# Tuning a minibinder against an Arcobacteraceae cupin

Our target is a cupin from Arcobacteraceae, and our binder is a minibinder of 79 residues.

Here is the target: MKNIKYIESLTKKDINSLEVLKYNDILCTIDFKDILVKKPWGSEYLLFENKYCAVWVLNIKYMQNTSMHCHVKKDTSLVCLDGEVLCNTLNETNELDPLDGLYFSKKLFHQTQSVVEEGSYVLEIETPVNKFDLARMNDKYGRQGKEYEQKECYENVKKLTLTFPNNLIKQINKTQVEIKKIKTLEEIKKYERSSIISFLDNHKECGKIFRLIDIKNIEKESTVLIISRRK

And here is the starting binder: MLEIIVDLKITKKQFKEINKEIRKRFFEELDKRGGAPGTFIDIFRKNGKLEIELETDKPDESLDKLFEKIFEKLLEKFR

Predicted starting complex, target first:
Amino acid sequence: MKNIKYIESLTKKDINSLEVLKYNDILCTIDFKDILVKKPWGSEYLLFENKYCAVWVLNIKYMQNTSMHCHVKKDTSLVCLDGEVLCNTLNETNELDPLDGLYFSKKLFHQTQSVVEEGSYVLEIETPVNKFDLARMNDKYGRQGKEYEQKECYENVKKLTLTFPNNLIKQINKTQVEIKKIKTLEEIKKYERSSIISFLDNHKECGKIFRLIDIKNIEKESTVLIISRRK
Amino acid sequence: MLEIIVDLKITKKQFKEINKEIRKRFFEELDKRGGAPGTFIDIFRKNGKLEIELETDKPDESLDKLFEKIFEKLLEKFR
Repeated sequence: MKNIKYIESLTKKDINSLEVLKYNDILCTIDFKDILVKKPWGSEYLLFENKYCAVWVLNIKYMQNTSMHCHVKKDTSLVCLDGEVLCNTLNETNELDPLDGLYFSKKLFHQTQSVVEEGSYVLEIETPVNKFDLARMNDKYGRQGKEYEQKECYENVKKLTLTFPNNLIKQINKTQVEIKKIKTLEEIKKYERSSIISFLDNHKECGKIFRLIDIKNIEKESTVLIISRRK
Repeated sequence: MLEIIVDLKITKKQFKEINKEIRKRFFEELDKRGGAPGTFIDIFRKNGKLEIELETDKPDESLDKLFEKIFEKLLEKFR
């Protein structure tokens, strides 16, 4: 059983499917701070953003799913925060319980479905930042080739987005997401070893998720995201 | 678009098994045909029952027949 799986090999199915889909290479300039974006499958909001990455939280309702989609330029880390999801690619299905994660290289198609009645929460880290970098296959909601959701889907909700220096902890049921600046690994050794860590700054592995146990050192002050779960 | 609703109660565990097996077989058979870009299946468990939808940018009667054959074979395993 693996806490995190890395899906980095582009397949012919992905290449050929992307070639038949509409994609506009447009940079998003919308500020999503404290905006809940309504989706046919649930909702999502921006948890944190800097110039290197964007962190999103998705609420996926029971038996609803995101579109089968890919990102032409973004790599994606995906973590189940609460509930239970199936993540389907064009080649495999992965079951994710809380603190299970996946990493997708750019252009890999994926779809996430909640399989629990209460719905599920999923965290996504996208690198680099561009919410409009999206290519969708057709789905039962009829969104094939459509742009990212427009203003009629936006709702202002206070305290969704974390910004320094305050409010850098988000609790979702038993799961905590923390964003902090650290200088040494000792500052995060209190977390369970299966906790998920990501560097959110100018780092070679920016936005990629790792288990805490697999982090050997840090060489400079780093902004890190920590996902941990209470027993 | 082909939609199939099965009047058979299934558990969440059975759904996960069916989801994996249907997708695996579907994509294996598509590969034998040279693929079908922009084609995927959506699979749901609603009110304890299985619901399956074939999604494609280019509808094709032969794809519908392929999907129906795969689905019928798999259902025999779960009855």

Let's walk across the site. The target offers an acidic pair, E84 and E95, and a hydrophobic patch of M63, L86 and V115, with polar N88, Q111 and Q113 close by. Elsewhere it presents a helix carrying K13, N16, S17 and V20, and a loop that includes M137 through K140. The binder meets this surface mainly with its first helix, its second strand and the loop between them.

All structures and outcomes here are computed rather than measured, with each effect based on how a structure prediction model scores the interface. We compare each mutant with the parent, meaning the best design so far.

## 1. K16M, K20H and R23K

We begin with three substitutions in the binder's first helix. In the parent, K16 forms salt bridges with the target's E84 and E95, K20 rests against target T93, and R23 hydrogen-bonds to target N88.

This mutant is predicted to bind far more weakly, and we keep the parent. The model cannot place it reliably, so we have no new contacts to read. Losing positive charge opposite the acidic pair is a plausible cause, but we cannot separate the three changes.

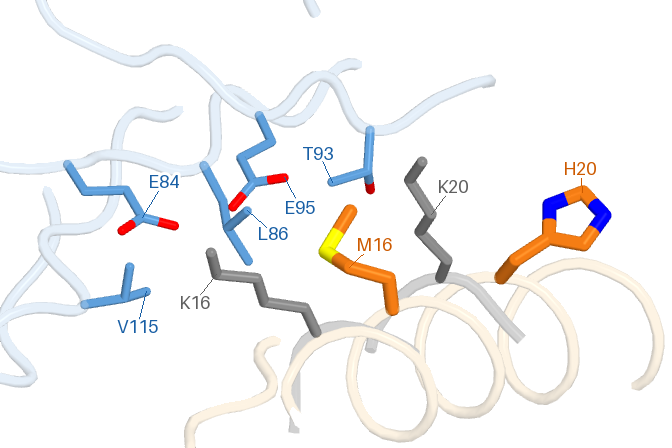
K16M and K20H beside target E84, L86, T93, E95 and V115, with old side chains in gray, new ones in orange and target residues in blue. In every panel, a dashed line is a polar contact in that particular model; some don't hold up in repeat predictions, and the text doesn't count them.

## 2. R23P

Now binder R23 alone changes, to proline. The arginine lies against the target's N88 and hydrogen-bonds to it.

The substitution is computed to be strongly unfavorable, so the arginine stays. No trustworthy binding arrangement emerges. Proline lacks the backbone NH that a helix relies on, so it may distort the helix as well as remove the contact.

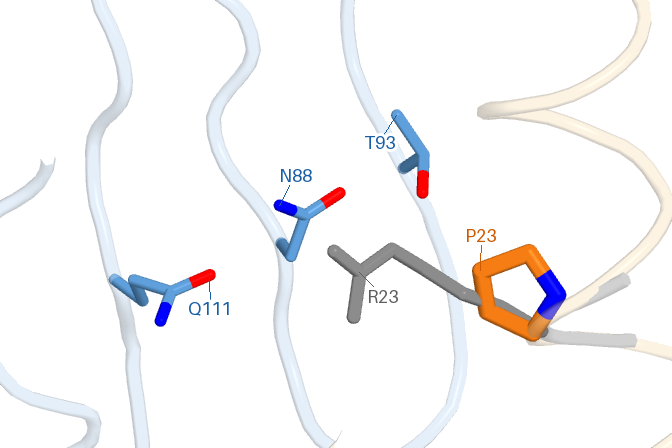
R23P, laid onto the parent's pose, with target N88, T93 and Q111.

## 3. D42E

Over on the binder's second strand, D42 hydrogen-bonds to the target's Q111. Glutamate keeps the charge and lengthens the side chain by one carbon.

The change is predicted to be harmless but no real help, and the parent stands. E42 reaches to target D139 and bonds to the backbone of target K140 in place of Q111, while binder F44 loses touch with target N65. This looks like an even trade.

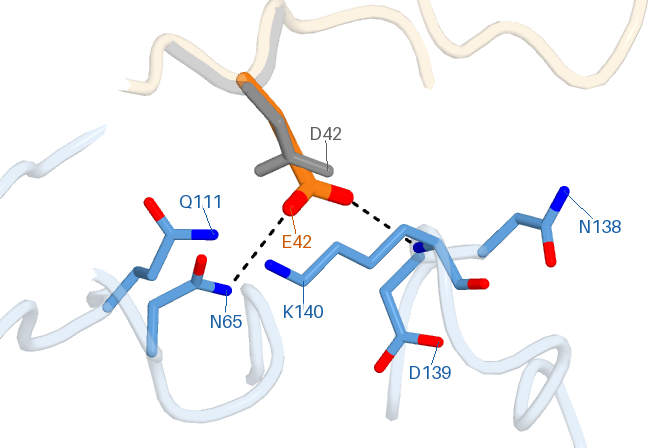
D42E with target N65, Q111, N138, D139 and K140.

## 4. F15M

Back in the helix, binder F15 sits against the target's M63 and L86. Methionine replaces its ring with a flexible hydrophobic chain.

By the model, this mutant is about as likely to bind as the parent, which we keep. M15 holds on to M63 but not L86. Contacts also shift elsewhere: binder D42 gains a hydrogen bond to target N65, for example, and binder R23 loses its bond to target N88. The gains and losses may simply cancel.

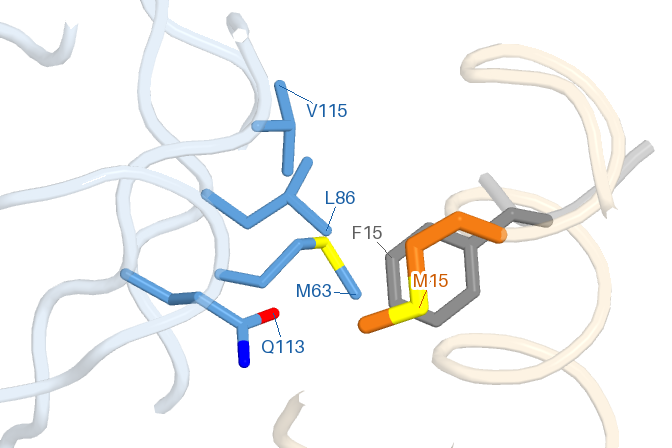
F15M with target M63, L86, Q113 and V115.

## 5. F15Y

We stay with binder F15 and its contacts to target M63 and L86. Tyrosine retains the ring and adds a hydroxyl at its tip.

This mutant is a better predicted binder, and it becomes the parent. Y15 still leans on M63 and now hydrogen-bonds to the target's Q113, although binder N19 loses its bond to target N88. Tyrosine probably suits a spot where hydrophobic surface borders a polar amide, because it has something to offer each.

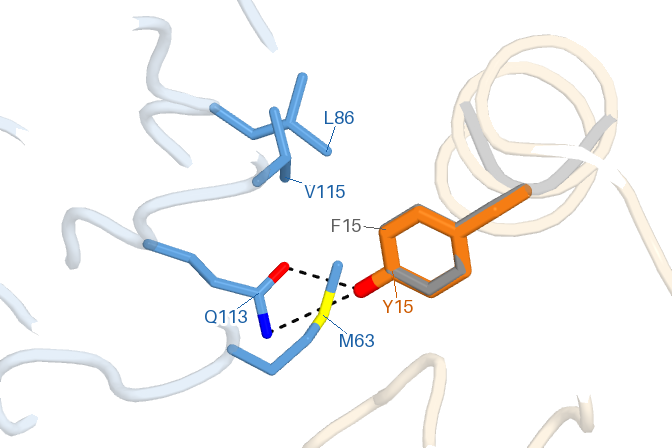
F15Y with target M63, L86, Q113 and V115.

## 6. D57Y

In the current parent, D57, in a binder loop, hydrogen-bonds to the target's Q144. Here that small acid becomes a tyrosine.

The substitution is predicted to be helpful, so we carry it forward. Y57 leaves Q144, lies against target V20 and hydrogen-bonds to its backbone. The bond from binder N19 to target N88 also returns. The likely advantage is that a ring can cover hydrophobic surface while its hydroxyl still finds a polar partner.

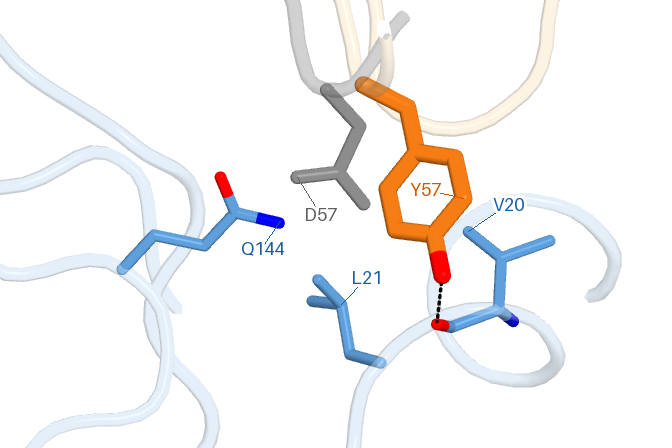
D57Y with target V20, L21 and Q144.

## 7. G38A

Binder G38, in the loop leading into the second strand, makes a backbone hydrogen bond to the target's S17. Alanine adds a methyl group.

With that methyl, the design is far less likely to bind, by the model, and we retain glycine. The prediction settles on no dependable complex. Perhaps there is no room for a side chain, or perhaps the loop needs a backbone shape that glycine adopts more easily.

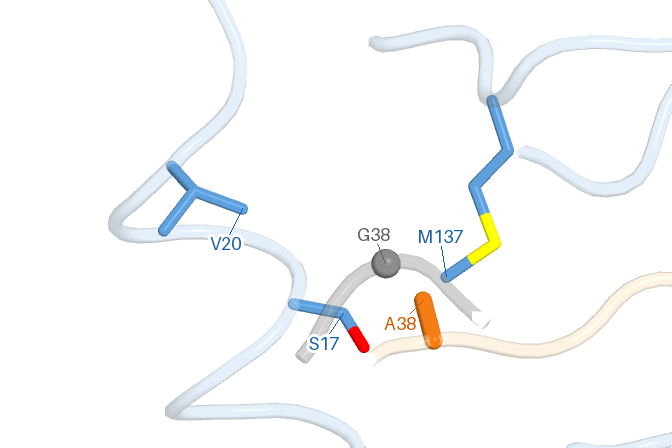
G38A with target S17, V20 and M137.

## 8. Y15W

In this parent, binder Y15 touches the target's M63 and L86 and bonds to its Q113. Tryptophan brings a larger ring system.

The result is a much poorer predicted binder, so tyrosine remains. W15 contacts target M63, L86, Q113 and V115, but the hydrogen bond to Q113 is gone. Binder N19 and R23 also lose their bonds to target N88. The extra bulk may nudge the helix away from its polar partners. Notice that touching more residues need not improve a design.

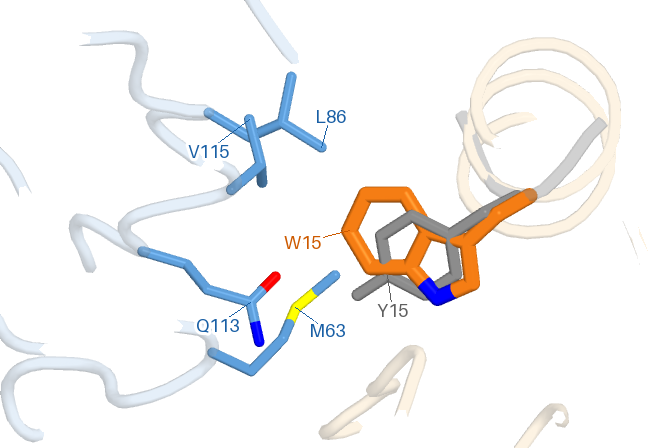
Y15W with target M63, L86, Q113 and V115.

## 9. P37D, D42N and I43L

These substitutions span the binder's loop and second strand. P37 nestles against target N16 and V20, D42 bonds to target Q111, and the backbone of I43 bonds to target Q113.

Together they are predicted to be very harmful, and none is kept. The mutant's placement is too uncertain to give us contacts. One suspect is P37D, which exchanges a rigid, nonpolar residue for a charge beside a valine, but this mutant cannot tell us which change is responsible.

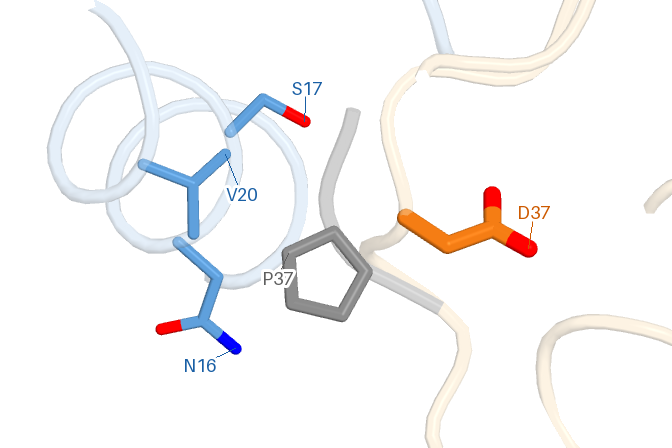
P37D with target N16, S17 and V20.

## 10. Y15H

We return to binder Y15, with its ring on target M63 and L86 and its hydrogen bond to target Q113. Histidine is a smaller, more polar aromatic residue.

Weaker binding is predicted, and the parent is unchanged. H15 keeps only M63, and a new salt bridge from binder K20 to target E95 apparently does not compensate. Of the residues we have seen at position 15, only tyrosine hydrogen-bonds to Q113, which may explain its lead.

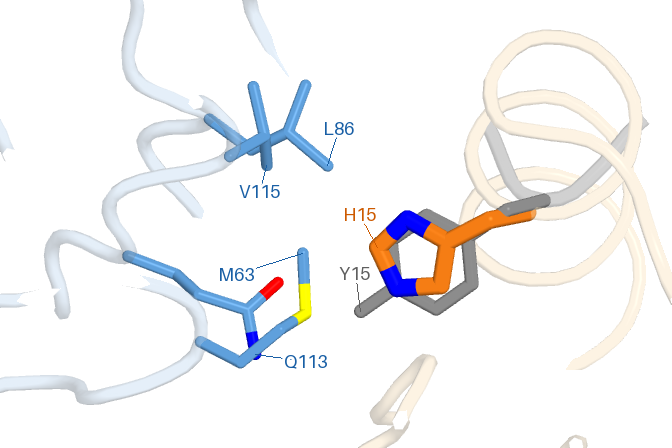
Y15H with target M63, L86, Q113 and V115.

## 11. F27Y and R45Y

Two tyrosines enter the binder together. They replace F27, in the helix, which contacts target K13, and R45, in the second strand, which contacts target M63.

The pair is computed to be favorable, and both join the parent. Y27 lies along target L90, N91 and E92, hydrogen-bonding to the E92 backbone and to target T93. Y45 only grazes target Y62 and M63. Meanwhile binder L30 picks up target K13, and binder N19 loses its bond to target N88. The bonds from Y27 are a tempting explanation, but neither substitution is tested alone.

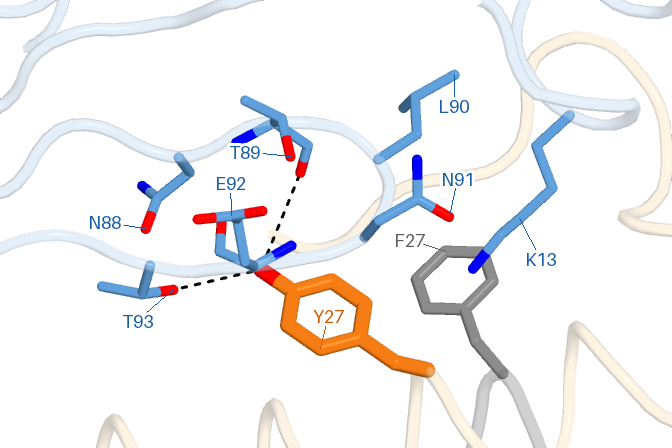
F27Y with target K13, N88, T89, L90, N91, E92 and T93.

## 12. F40Y, F44R and E55H

Now consider the binder's second and third strands. F40 sits against target M68, M137 and N138, F44 touches target N65 and K140, and E55 hydrogen-bonds to target N138.

This mutant is predicted to bind more tightly and takes over as parent. Y40 keeps the ring's contacts and adds a bond to the N138 backbone. R44 touches target M63 and bonds to N65, although it brings a positive charge close to K140. H55 meets target D139, and binder N19 settles against target L86. The new contacts plausibly outweigh the repulsion, but the credit belongs to the set.

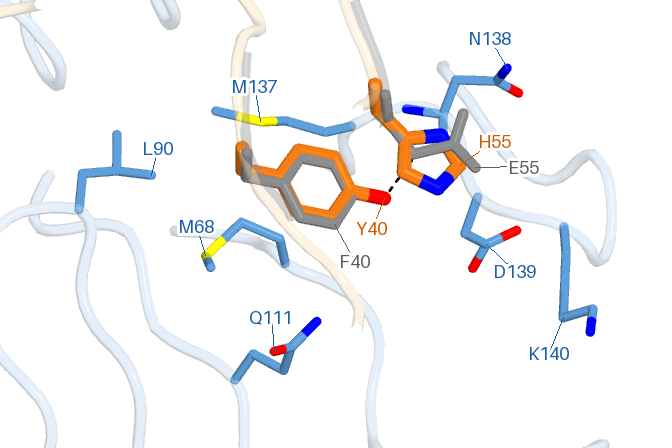
F40Y and E55H with target M68, L90, Q111, M137, N138, D139 and K140.

## 13. D42N

Binder D42 still hydrogen-bonds to the target's Q111. Asparagine has nearly the same shape without the charge.

The computed effect is about neutral, so we stay with aspartate. N42 also bonds to Q111, suggesting that this contact needs no charge. It hints, too, that the trouble in mutant 9 involves P37D or I43L, although the parent differs.

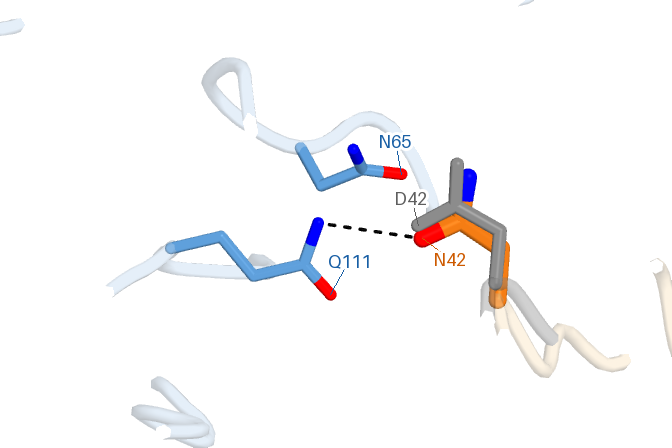
D42N with target N65 and Q111.

## 14. K12R and D42N

Here D42N is paired with K12R in the binder's helix. K12 forms a salt bridge with target E84 and touches target V115, while D42 bonds to target Q111.

Predicted binding hardly moves, and neither substitution is adopted. R12 preserves the lysine's contacts and also reaches target V116, and N42 keeps the bond to Q111. Each seems to do much the same job as the residue it replaces.

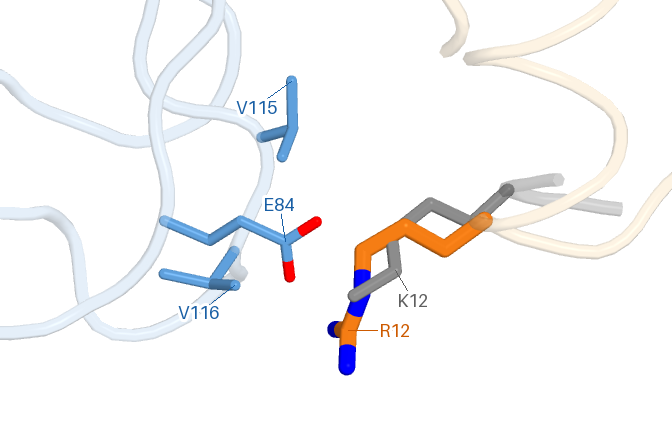
K12R with target E84, V115 and V116.

## 15. K12R

Now take K12R by itself, again replacing the binder lysine that pairs with target E84 and touches target V115.

The mutant is neither a better nor a poorer predicted binder, and lysine stays. This time R12 has no salt bridge, but it bonds to the backbone of V115 and touches target V116. Either arrangement appears to serve about equally well.

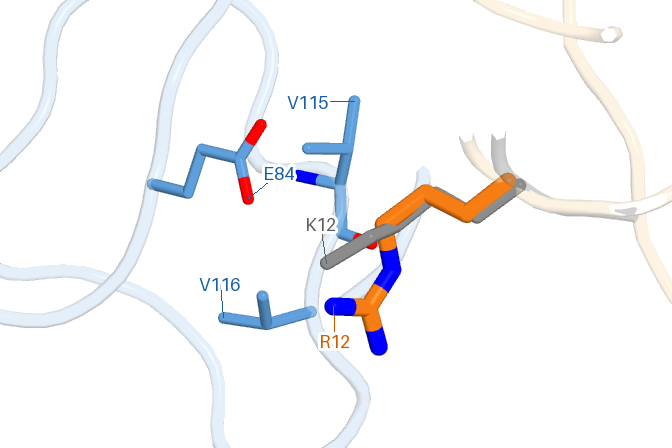
K12R on its own, with target E84, V115 and V116.

## What this target wants from a binder

The best design is mutant 12, which carries F15Y, F27Y, F40Y, F44R, R45Y, E55H and D57Y. It is a far better predicted binder than the starting design, and its interface is modelled with confidence.

Here is its sequence: MLEIIVDLKITKKQYKEINKEIRKRFYEELDKRGGAPGTYIDIRYKNGKLEIELHTYKPDESLDKLFEKIFEKLLEKFR

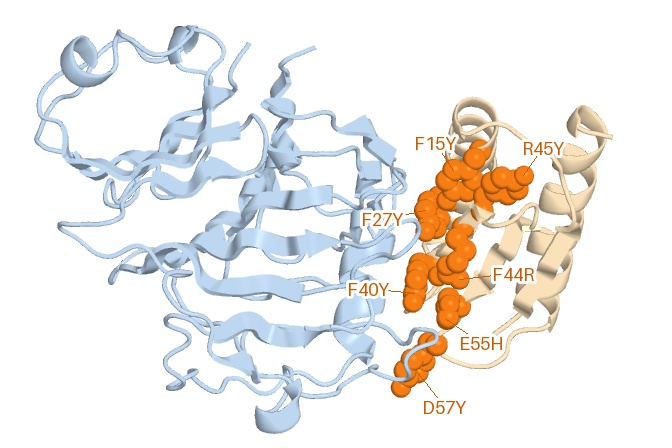
The whole final complex, with the target in pale blue, the binder in pale orange and side chains that differ from the start as orange spheres.

Along the binder's helix, the predictions favor positive side chains at 12, 16 and 20, facing target E84 and E95, with lysine or arginine acceptable at 12. The best design also keeps R23 against target N88 and D31 against target K13. At binder positions 15 and 57, single substitutions support tyrosine, which reaches target M63 and Q113 from the first and covers target V20 from the second.

The binder's Y27 and Y45 are favored only as a pair, and its Y40, R44 and H55 only as a group. Be cautious about the hydrogen bonds from Y27, since in the final complex it simply rests on target K13 and L90. In the loop and second strand, the favored binder keeps G38 and the I43 backbone bonded to target S17 and Q113 respectively, with a polar side chain, charged or not, at 42.

The predictions argue against proline at binder position 23, even a methyl at 38, and tryptophan or histidine in place of Y15. They also disfavor the combined changes at 16, 20 and 23, and those at 37, 42 and 43. Overall, they favor preserving the charged helix face and the P37–G38 loop, and choosing rings that cover hydrophobic surface while reaching a polar neighbor.